# Reading Binder Changes Against UPF0237 Protein DBY32_05990

The target is UPF0237 protein DBY32_05990, a bacterial protein.

Target sequence: MRIVVTIVGKDRVGIIARVSNVLAEHNINILNINQNIMDGFFNMVLIANMENADLQLDKLKEVFNTLGEELGVEARVQSEDIFTAMHRI

Starting binder sequence: SMMVEIARVALKQFKRGQPALLITGVYNLLMDQENGGLTEKELEEAMGPDDFKKFIDYIKKNQ

A model of the two together, with the target as the first chain:
Amino acid sequence: MRIVVTIVGKDRVGIIARVSNVLAEHNINILNINQNIMDGFFNMVLIANMENADLQLDKLKEVFNTLGEELGVEARVQSEDIFTAMHRI
Amino acid sequence: SMMVEIARVALKQFKRGQPALLITGVYNLLMDQENGGLTEKELEEAMGPDDFKKFIDYIKKNQ
């Protein structure tokens, strides 16, 4: 199962390291990272594979919500399915 | 609020041609109602109507 992790907020030291460490602790493999800093704001969106993760998606969402509060940024985990294009007929 | 500041940064990133994944990921975060997200009206107010329309058209094309 693929997930998308989104981190946005005021840039501060160690955000990428904390996010990467949490994913590694739960046996989640990062496949792709995009990040940008603009006007002092950090934006990172990564794709990861949680096929071998030691917890379920709902628990991982809670972990990242808590991490975001600790870092003073917005952190969310979402299923890759929300990034699928939809057509209206 | 922080979500409004994020919305304005997202607009700047969109105008600068940042990768689609960055733009759509931030949009999905901004619109997450269960976790303090913005309404469409709030997003429009943050971006301005013309820029909001362009941004939303881009999102629809890339979702």

Every complex and every verdict on binding here comes from structure prediction; nothing has been measured.

## The first helix near target V8 and F41

Would the I6R variant be predicted to bind the target more weakly than the incumbent, here the starting design, or more strongly?

Prediction: More weakly, by a wide margin, so the starting design remains the incumbent. I6 sits on the binder's first helix, where it rests against target V8, F41 and E74. The model cannot settle R6 into a reliable position. A likely reason is that arginine brings a positive charge to a spot where isoleucine offers a nonpolar surface to V8 and F41.

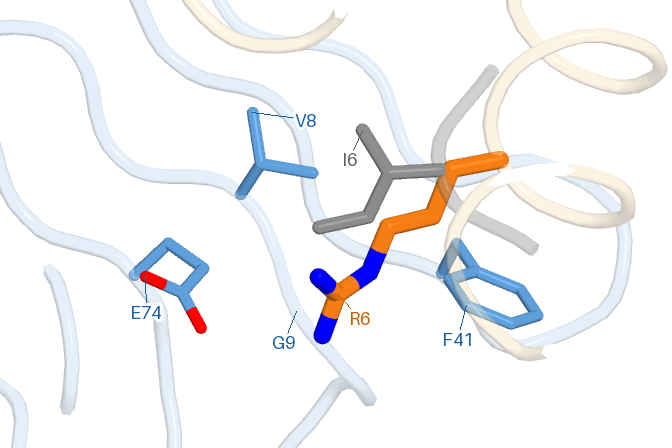
Close-up of the I6R change, with the old side chain in gray, the new one in orange and target residues V8, G9, F41 and E74 in blue. The close-ups each come from a single predicted structure, whose polar contacts are dashed; the description keeps to bonds found in a majority of the models.

## Around target N34, N36 and N43

Does L22Y leave predicted binding unchanged?

Prediction: No, binding goes down, and by a lot; the incumbent stays. L22 is on the binder's second helix and touches target N34, Q35, N43, M44 and V45. Y22 has no dependable placement in the model, so its new contacts cannot be read. Tyrosine is larger than leucine and carries a polar hydroxyl, and one or both may suit this site poorly.

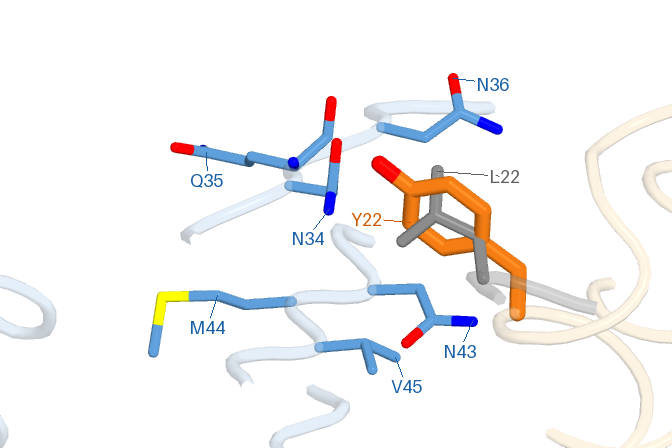
Close-up of the L22Y change, with target residues N34, Q35, N36, N43, M44 and V45.

Does L22T disrupt the binder's predicted association with the target?

Prediction: Yes, association is strongly disrupted, and the incumbent is kept. The position is the same, and the incumbent's leucine has the same neighbors, including target M44 and V45. T22 is again left without a trustworthy pose. Threonine is smaller and more polar than leucine, so it probably offers less nonpolar surface to M44 and V45.

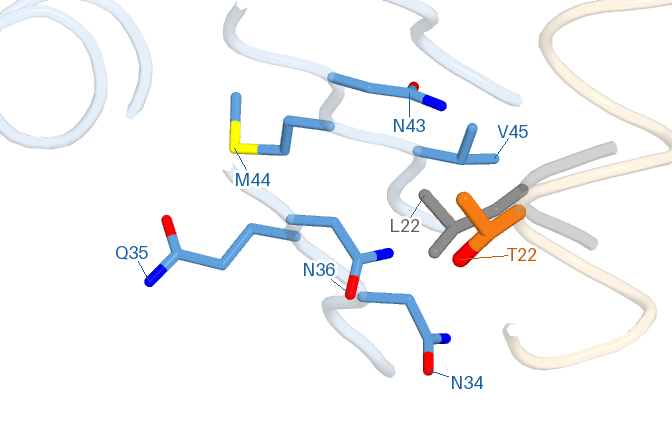
Close-up of the L22T change, with target residues N34, Q35, N36, N43, M44 and V45.

Could Q13Y + N35Y weaken the predicted interaction with the target?

Prediction: Yes, it likely weakens it greatly, so the incumbent does not change. Q13, on the binder's first helix, hydrogen-bonds to target N36 and N43 and also touches M38. N35, in a loop after the second helix, hydrogen-bonds to target N65, while its backbone bonds to R76. Neither tyrosine is placed reliably. The two larger aromatic side chains may fit less well than the residues they replace, but the pair cannot show which change matters more.

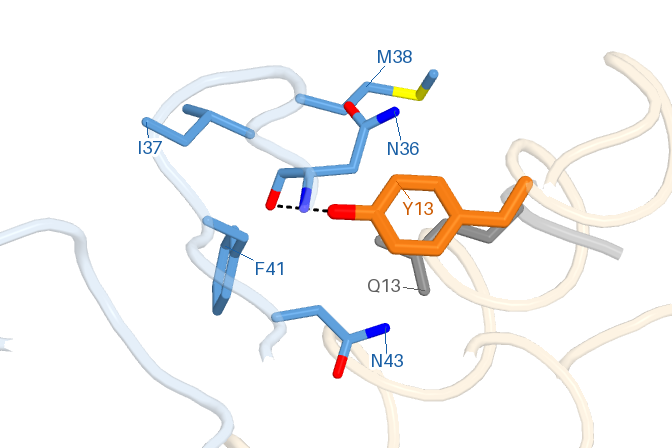
Close-up of the Q13Y change, with target residues N36, I37, M38, F41 and N43.

Only variants predicted to improve binding are wanted. Does M2S + L22Q qualify?

Prediction: It doesn't; binding goes down, and the incumbent stands. M2, near the start of the first helix, makes only marginal contact with target G9, G72 and E74, and S2 keeps a trace of that at E74. At position 22, the glutamine side chain hydrogen-bonds to the backbone of target N43, but contact with N34, Q35, M44 and V45 is gone. The new hydrogen bond probably does not make up for that lost surface, although M2S may contribute too.

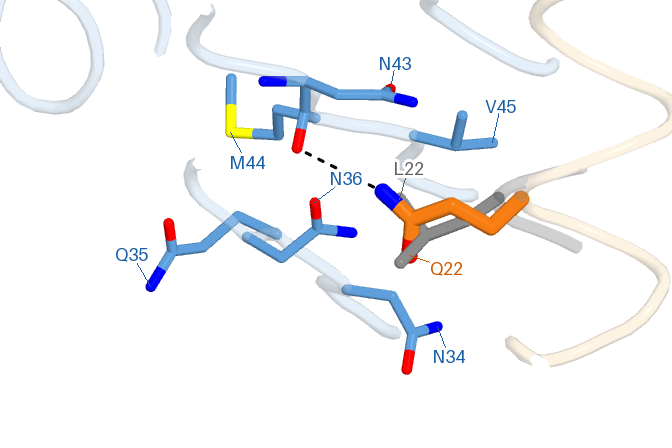
Close-up of the L22Q change, with target residues N34, Q35, N36, N43, M44 and V45.

Tag the Q18H + L22H variant with one of: better, worse, tie.

Prediction: Worse, by a large margin; the incumbent is retained. Q18 lies in the loop between the binder's helices and hydrogen-bonds to target N36, while L22 covers the neighboring stretch from N34 to V45. Neither histidine has a pose that can be relied on. Histidine is more polar than leucine, which may count against it beside M44 and V45, but the share owed to Q18H is unknown.

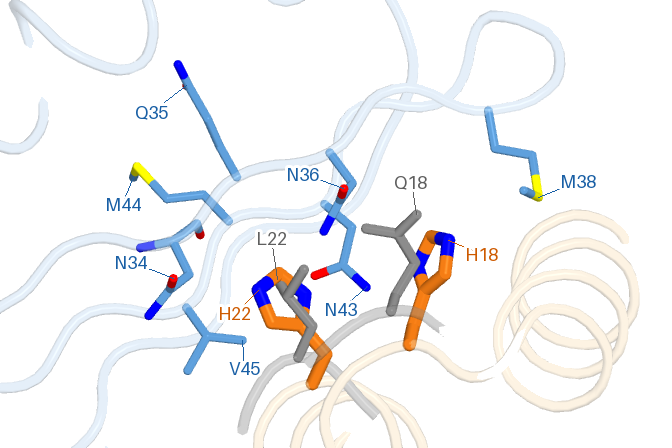
Close-up of the L22H and Q18H changes, with target residues N34, Q35, N36, M38, N43, M44 and V45.

## From target E74 and F83 to D39

Would the M3R + T24W + N28Q variant be predicted to bind more weakly than the incumbent, or more strongly?

Prediction: More weakly, so the incumbent carries on. On the first helix, R3 gains a salt bridge with target E74, but it also sits near the like charge of target R76. On the second helix, W24 still touches target F83, as T24 does, and Q28 adds M86 to its contact with F83. Meanwhile, the binder's L22 loses target M44 and V45. That loss may outweigh the gains, but the three changes cannot be separated.

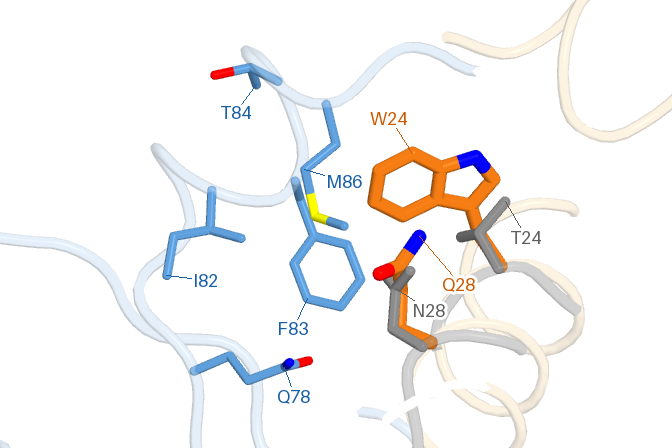
Close-up of the N28Q and T24W changes, with target residues Q78, I82, F83, T84 and M86.

Does I6S + K12N leave predicted binding unchanged?

Prediction: No, binding goes down, and the incumbent holds its place. Both positions are on the first helix. S6 keeps target V8 but loses F41 and E74, and its backbone picks up a hydrogen bond to N43. N12 still touches target M38 but gives up D39, along with the salt bridge K12 makes there. Less nonpolar surface and a lost charge pair both plausibly hurt, in unknown proportion. Small shifts among the binder's V9, Q13, L22 and T24 accompany them.

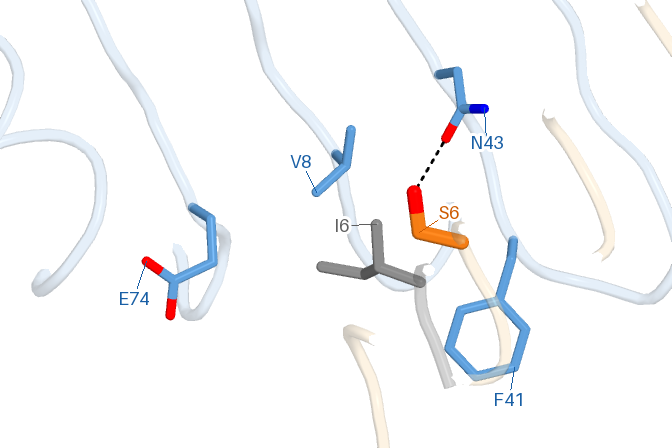
Close-up of the I6S change, with target residues V8, F41, N43 and E74.

## Target M38 and the far end of the binder

Does Q13M disrupt the binder's predicted association with the target?

Prediction: No, association is strongly promoted, and this variant becomes the incumbent. Q13 hydrogen-bonds to target N36 and N43; M13 gives up both bonds yet stays against M38 and N43. The binder's Q18 also comes into contact with target M38. Because this is a single change, the predicted gain belongs to it. Methionine's nonpolar side chain probably suits M38 better than glutamine's polar one.

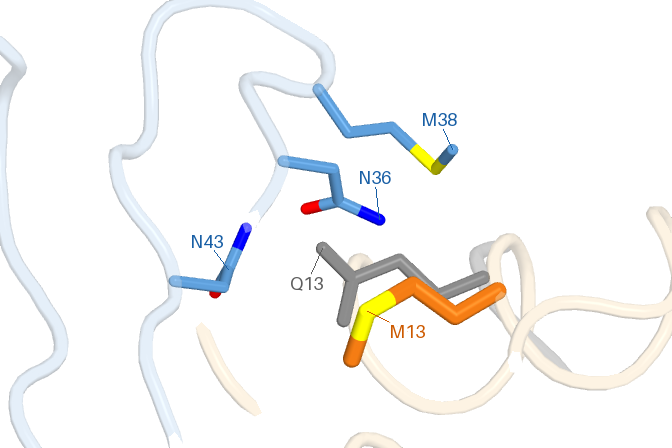
Close-up of the Q13M change, with target residues N36, M38 and N43.

Could I6L + D32H + Q63M weaken the predicted interaction with the target?

Prediction: Yes, it likely weakens it a great deal; the incumbent with M13 stays. L6 keeps target V8 but loses F41. In the loop after the second helix, H32 loses D32's salt bridge with target R76, keeping only a backbone hydrogen bond there and touching M86. At the binder's last residue, M63 touches target H87 but lacks Q63's side-chain hydrogen bonds to the backbone of H87 and R88. Losing the negative charge opposite R76 is one plausible cost, but the changes come together and several contacts shift elsewhere.

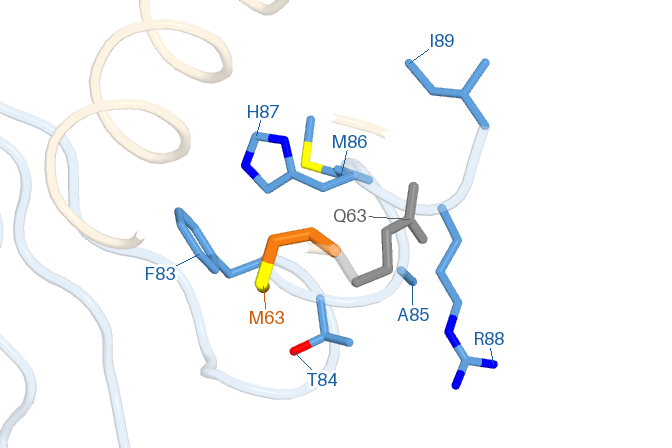
Close-up of the Q63M change, with target residues F83, T84, A85, M86, H87, R88 and I89.

## The second helix beside target F83

Only variants predicted to improve binding are wanted. Does T24V + G25A + N28Y qualify?

Prediction: It qualifies; binding goes up, and the variant becomes the incumbent. All three positions are on the second helix. V24 touches target F83, where T24 touches H87. A25 settles against target T6, V45 and F83, which G25 only grazes. Y28 gives up M86 but touches I82 and F83, and its side chain hydrogen-bonds to the backbone of I82. The added nonpolar and aromatic surface near F83 probably helps, though no single change can claim the gain.

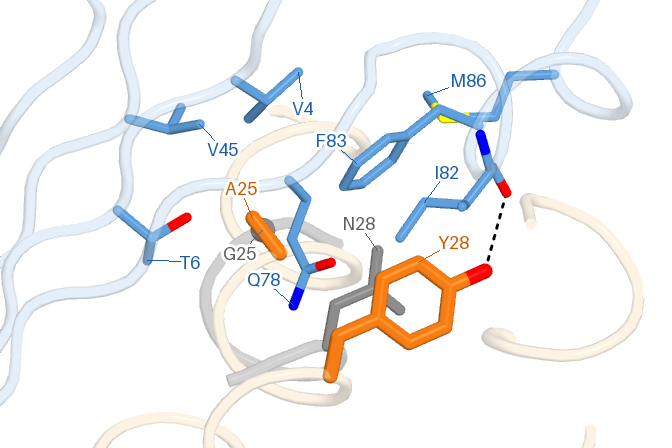
Close-up of the N28Y and G25A changes, with target residues V4, T6, V45, Q78, I82, F83 and M86.

Tag the A20W variant with one of: better, worse, tie.

Prediction: Worse, and the incumbent is unchanged. A20 opens the second helix and has no lasting contact with the target. W20 reaches target F83, so this variant gains an aromatic neighbor and still falls back. The binder's M2 loses target V73 and its V26 loses V8, which may be part of the cost of fitting so large a side chain. The contacts alone do not settle the matter.

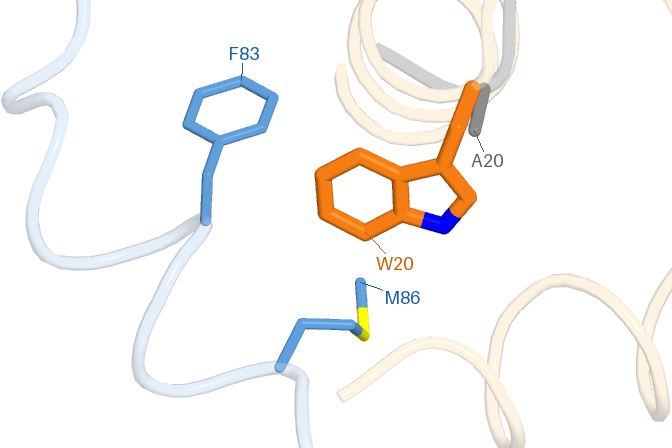
Close-up of the A20W change, with target residues F83 and M86.

## The first helix over target M38

Would the R16Q + E34D variant be predicted to bind more weakly than the incumbent, or more strongly?

Prediction: More strongly, so it takes over as the incumbent. R16, late in the first helix, rests on target M38, while Q16 only just reaches it. Position 34, in the loop after the second helix, has no lasting target contact as either glutamate or aspartate. Elsewhere, the binder's P19 gains target N34, while M2 loses V73 and A25 loses V45. These contacts do not explain the gain, and the two changes cannot be told apart.

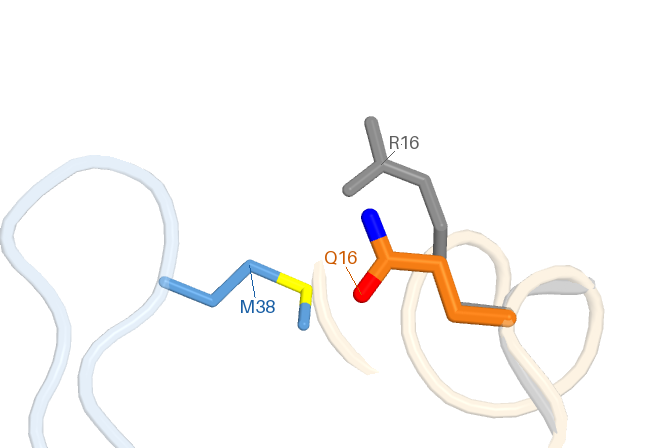
Close-up of the R16Q change, with target residue M38.

Does M13L + V24T leave predicted binding unchanged?

Prediction: No, binding goes down, and the incumbent remains. L13 touches the same target residues as M13, namely M38 and N43. T24, a return to the starting residue, still touches target F83, as V24 does. With the listed neighbors unchanged, the contacts give no explanation. Threonine's greater polarity beside F83 may play a part, but so may the swap at position 13.

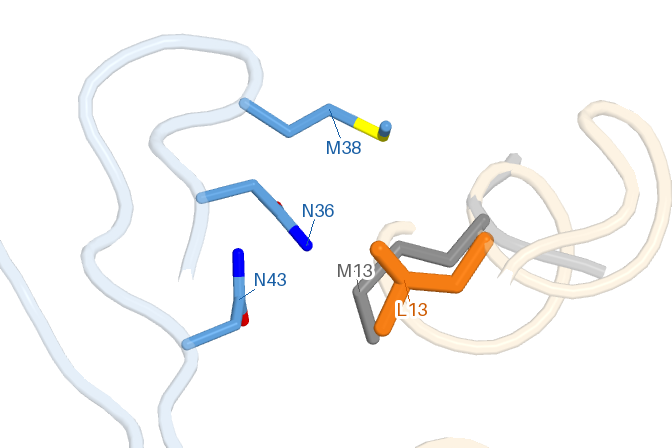
Close-up of the M13L change, with target residues N36, M38 and N43.

## The second helix along target T6, V8 and V45

Does L22H + V26A disrupt the binder's predicted association with the target?

Prediction: Yes, association is badly disrupted, and the incumbent is kept. Both positions are on the second helix. H22 holds on to target V45 and gains N34 but loses M44. V26 has only a light touch on target T6 and V8, and A26 has no lasting contact. The binder's Q18 also loses its hydrogen bond to target N36. Histidine's polarity is a plausible handicap near M44 and V45, though V26A may add to the loss.

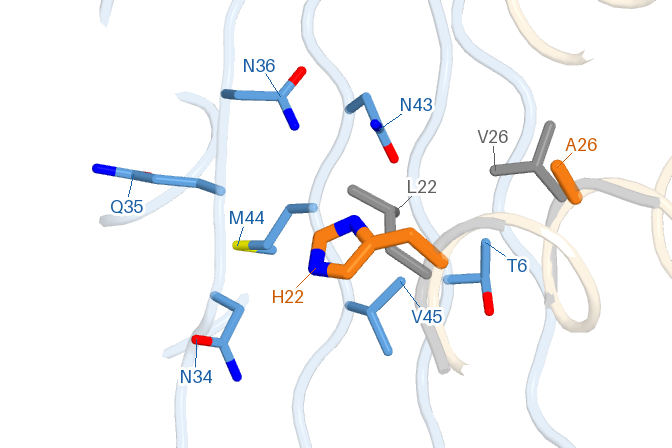
Close-up of the L22H and V26A changes, with target residues T6, N34, Q35, N36, N43, M44 and V45.

Could A20M + A25L weaken the predicted interaction with the target?

Prediction: Yes, it likely weakens it severely, leaving the incumbent in place. A20 has no lasting target contact, while A25 lies against target T6 and F83. The model finds no position it trusts for M20 or L25. Both replacements are much larger than alanine, so crowding is a reasonable suspicion, but it could arise at either position.

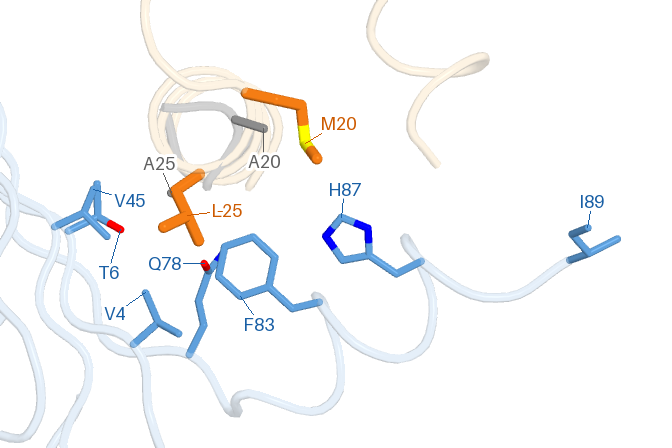
Close-up of the A25L and A20M changes, with target residues V4, T6, V45, Q78, F83, H87 and I89.

Only variants predicted to improve binding are wanted. Does A25P + L29V qualify?

Prediction: It doesn't; binding goes down sharply, and the incumbent stays. P25 keeps target T6 and F83 and even adds V4 and V45. V29, further along the same helix, trades target V8 for T6 while keeping E74 and R76. Elsewhere, the binder's Q18 loses its hydrogen bond to target N36, and L21 loses I47. Proline fits poorly in the middle of a helix, which may matter more than the contacts it gains; the part played by L29V is unclear.

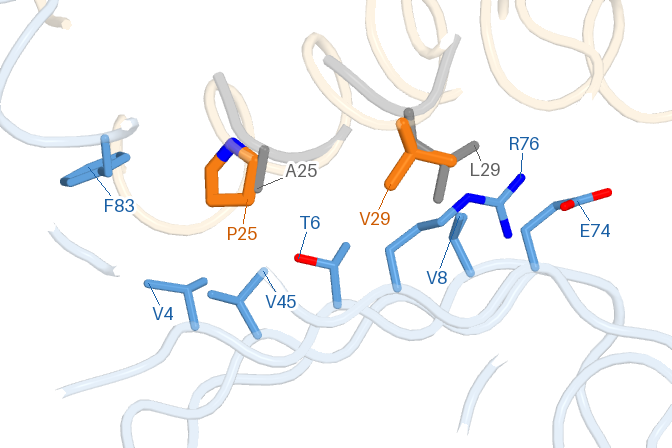
Close-up of the L29V and A25P changes, with target residues V4, T6, V8, V45, E74, R76 and F83.

## Target D39 and its neighbor M38

Tag the K12R variant with one of: better, worse, tie.

Prediction: Tie, so the incumbent is not replaced. K12 is on the first helix, where it touches target M38 and D39 and forms a salt bridge with D39. R12 does all of this as well. Both side chains carry a positive charge, which probably explains why the exchange makes so little difference.

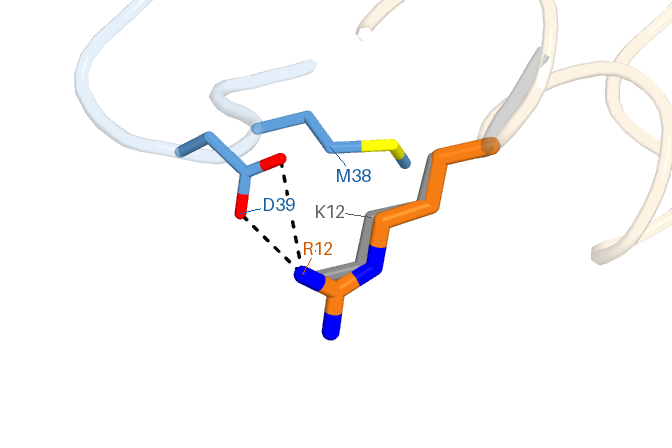
Close-up of the K12R change, with target residues M38 and D39.

## Both helices and the loop beyond

Would the I6M + L21Q + D32E variant be predicted to bind more weakly than the incumbent, or more strongly?

Prediction: More weakly, and by a wide margin; the incumbent stays. In the incumbent, I6 meets target V8 and F41, L21 meets V45, I47 and F83, and D32 forms a salt bridge with R76. None of the three replacements is placed with confidence. E32 keeps the negative charge and M6 stays nonpolar, so polar Q21 among nonpolar target residues is a natural suspect, but the trio does not isolate it.

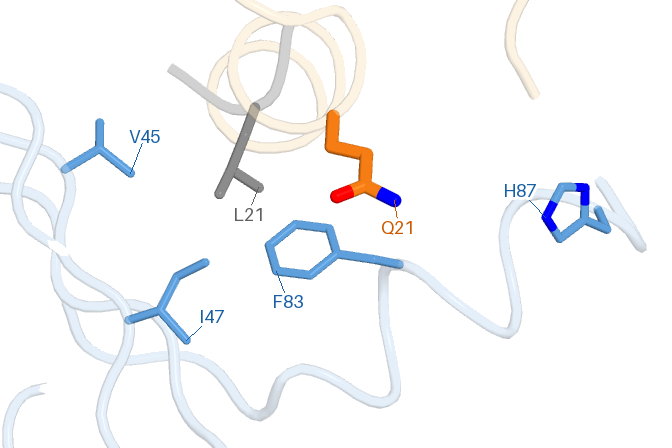
Close-up of the L21Q change, with target residues V45, I47, F83 and H87.

## The best design and what this target wants

The overall best is the variant that brings in R16Q + E34D on top of Q13M and T24V + G25A + N28Y. It is predicted to bind much more strongly than the starting design, and its modelled interface is a confident one.

Final binder sequence: SMMVEIARVALKMFKQGQPALLIVAVYYLLMDQDNGGLTEKELEEAMGPDDFKKFIDYIKKNQ

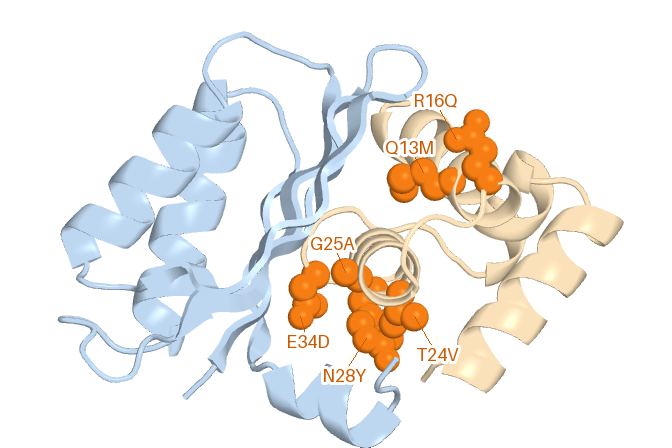
The whole final complex, with the target in pale blue, the binder in pale orange and the side chains that differ from the start as orange spheres.

The predictions favor a nonpolar face built from both binder helices. On the first, I6 meets target V8 and F41, and isoleucine is the residue to keep: arginine alone is strongly disfavored, and variants containing serine, leucine or methionine there also fall back, though always alongside other changes. Position 13, over target M38, favors methionine over glutamine. Leucine there remains unresolved, because it was tried only together with V24T.

On the second helix, L22 beside target M44 and V45 is the most thoroughly tested position. Tyrosine and threonine fail there on their own, and glutamine and histidine appear only in weaker combinations. L21, near target V45, I47 and F83, looks best left as leucine, on thinner evidence. Near F83, the combination of V24, A25 and Y28 is favored as a set. Small residues look preferable at positions 20 and 25: A20W is weaker by itself, while the larger or helix-unfriendly replacements at 25 were tried only in company.

Charge matters at the edges. Position 12 wants a positive side chain facing target D39, and lysine and arginine serve about equally well. Aspartate at position 32 pairs with target R76 and seems worth keeping, though both of its replacements came with other changes.

What the predictions advise against is polarity or charge in the nonpolar face, and bulk at position 20 simply to gain a contact. A new contact or hydrogen bond is not a reliable sign of improvement: W20 gains F83 and is predicted to be weaker, while M13 gives up hydrogen bonds and is predicted to be much stronger.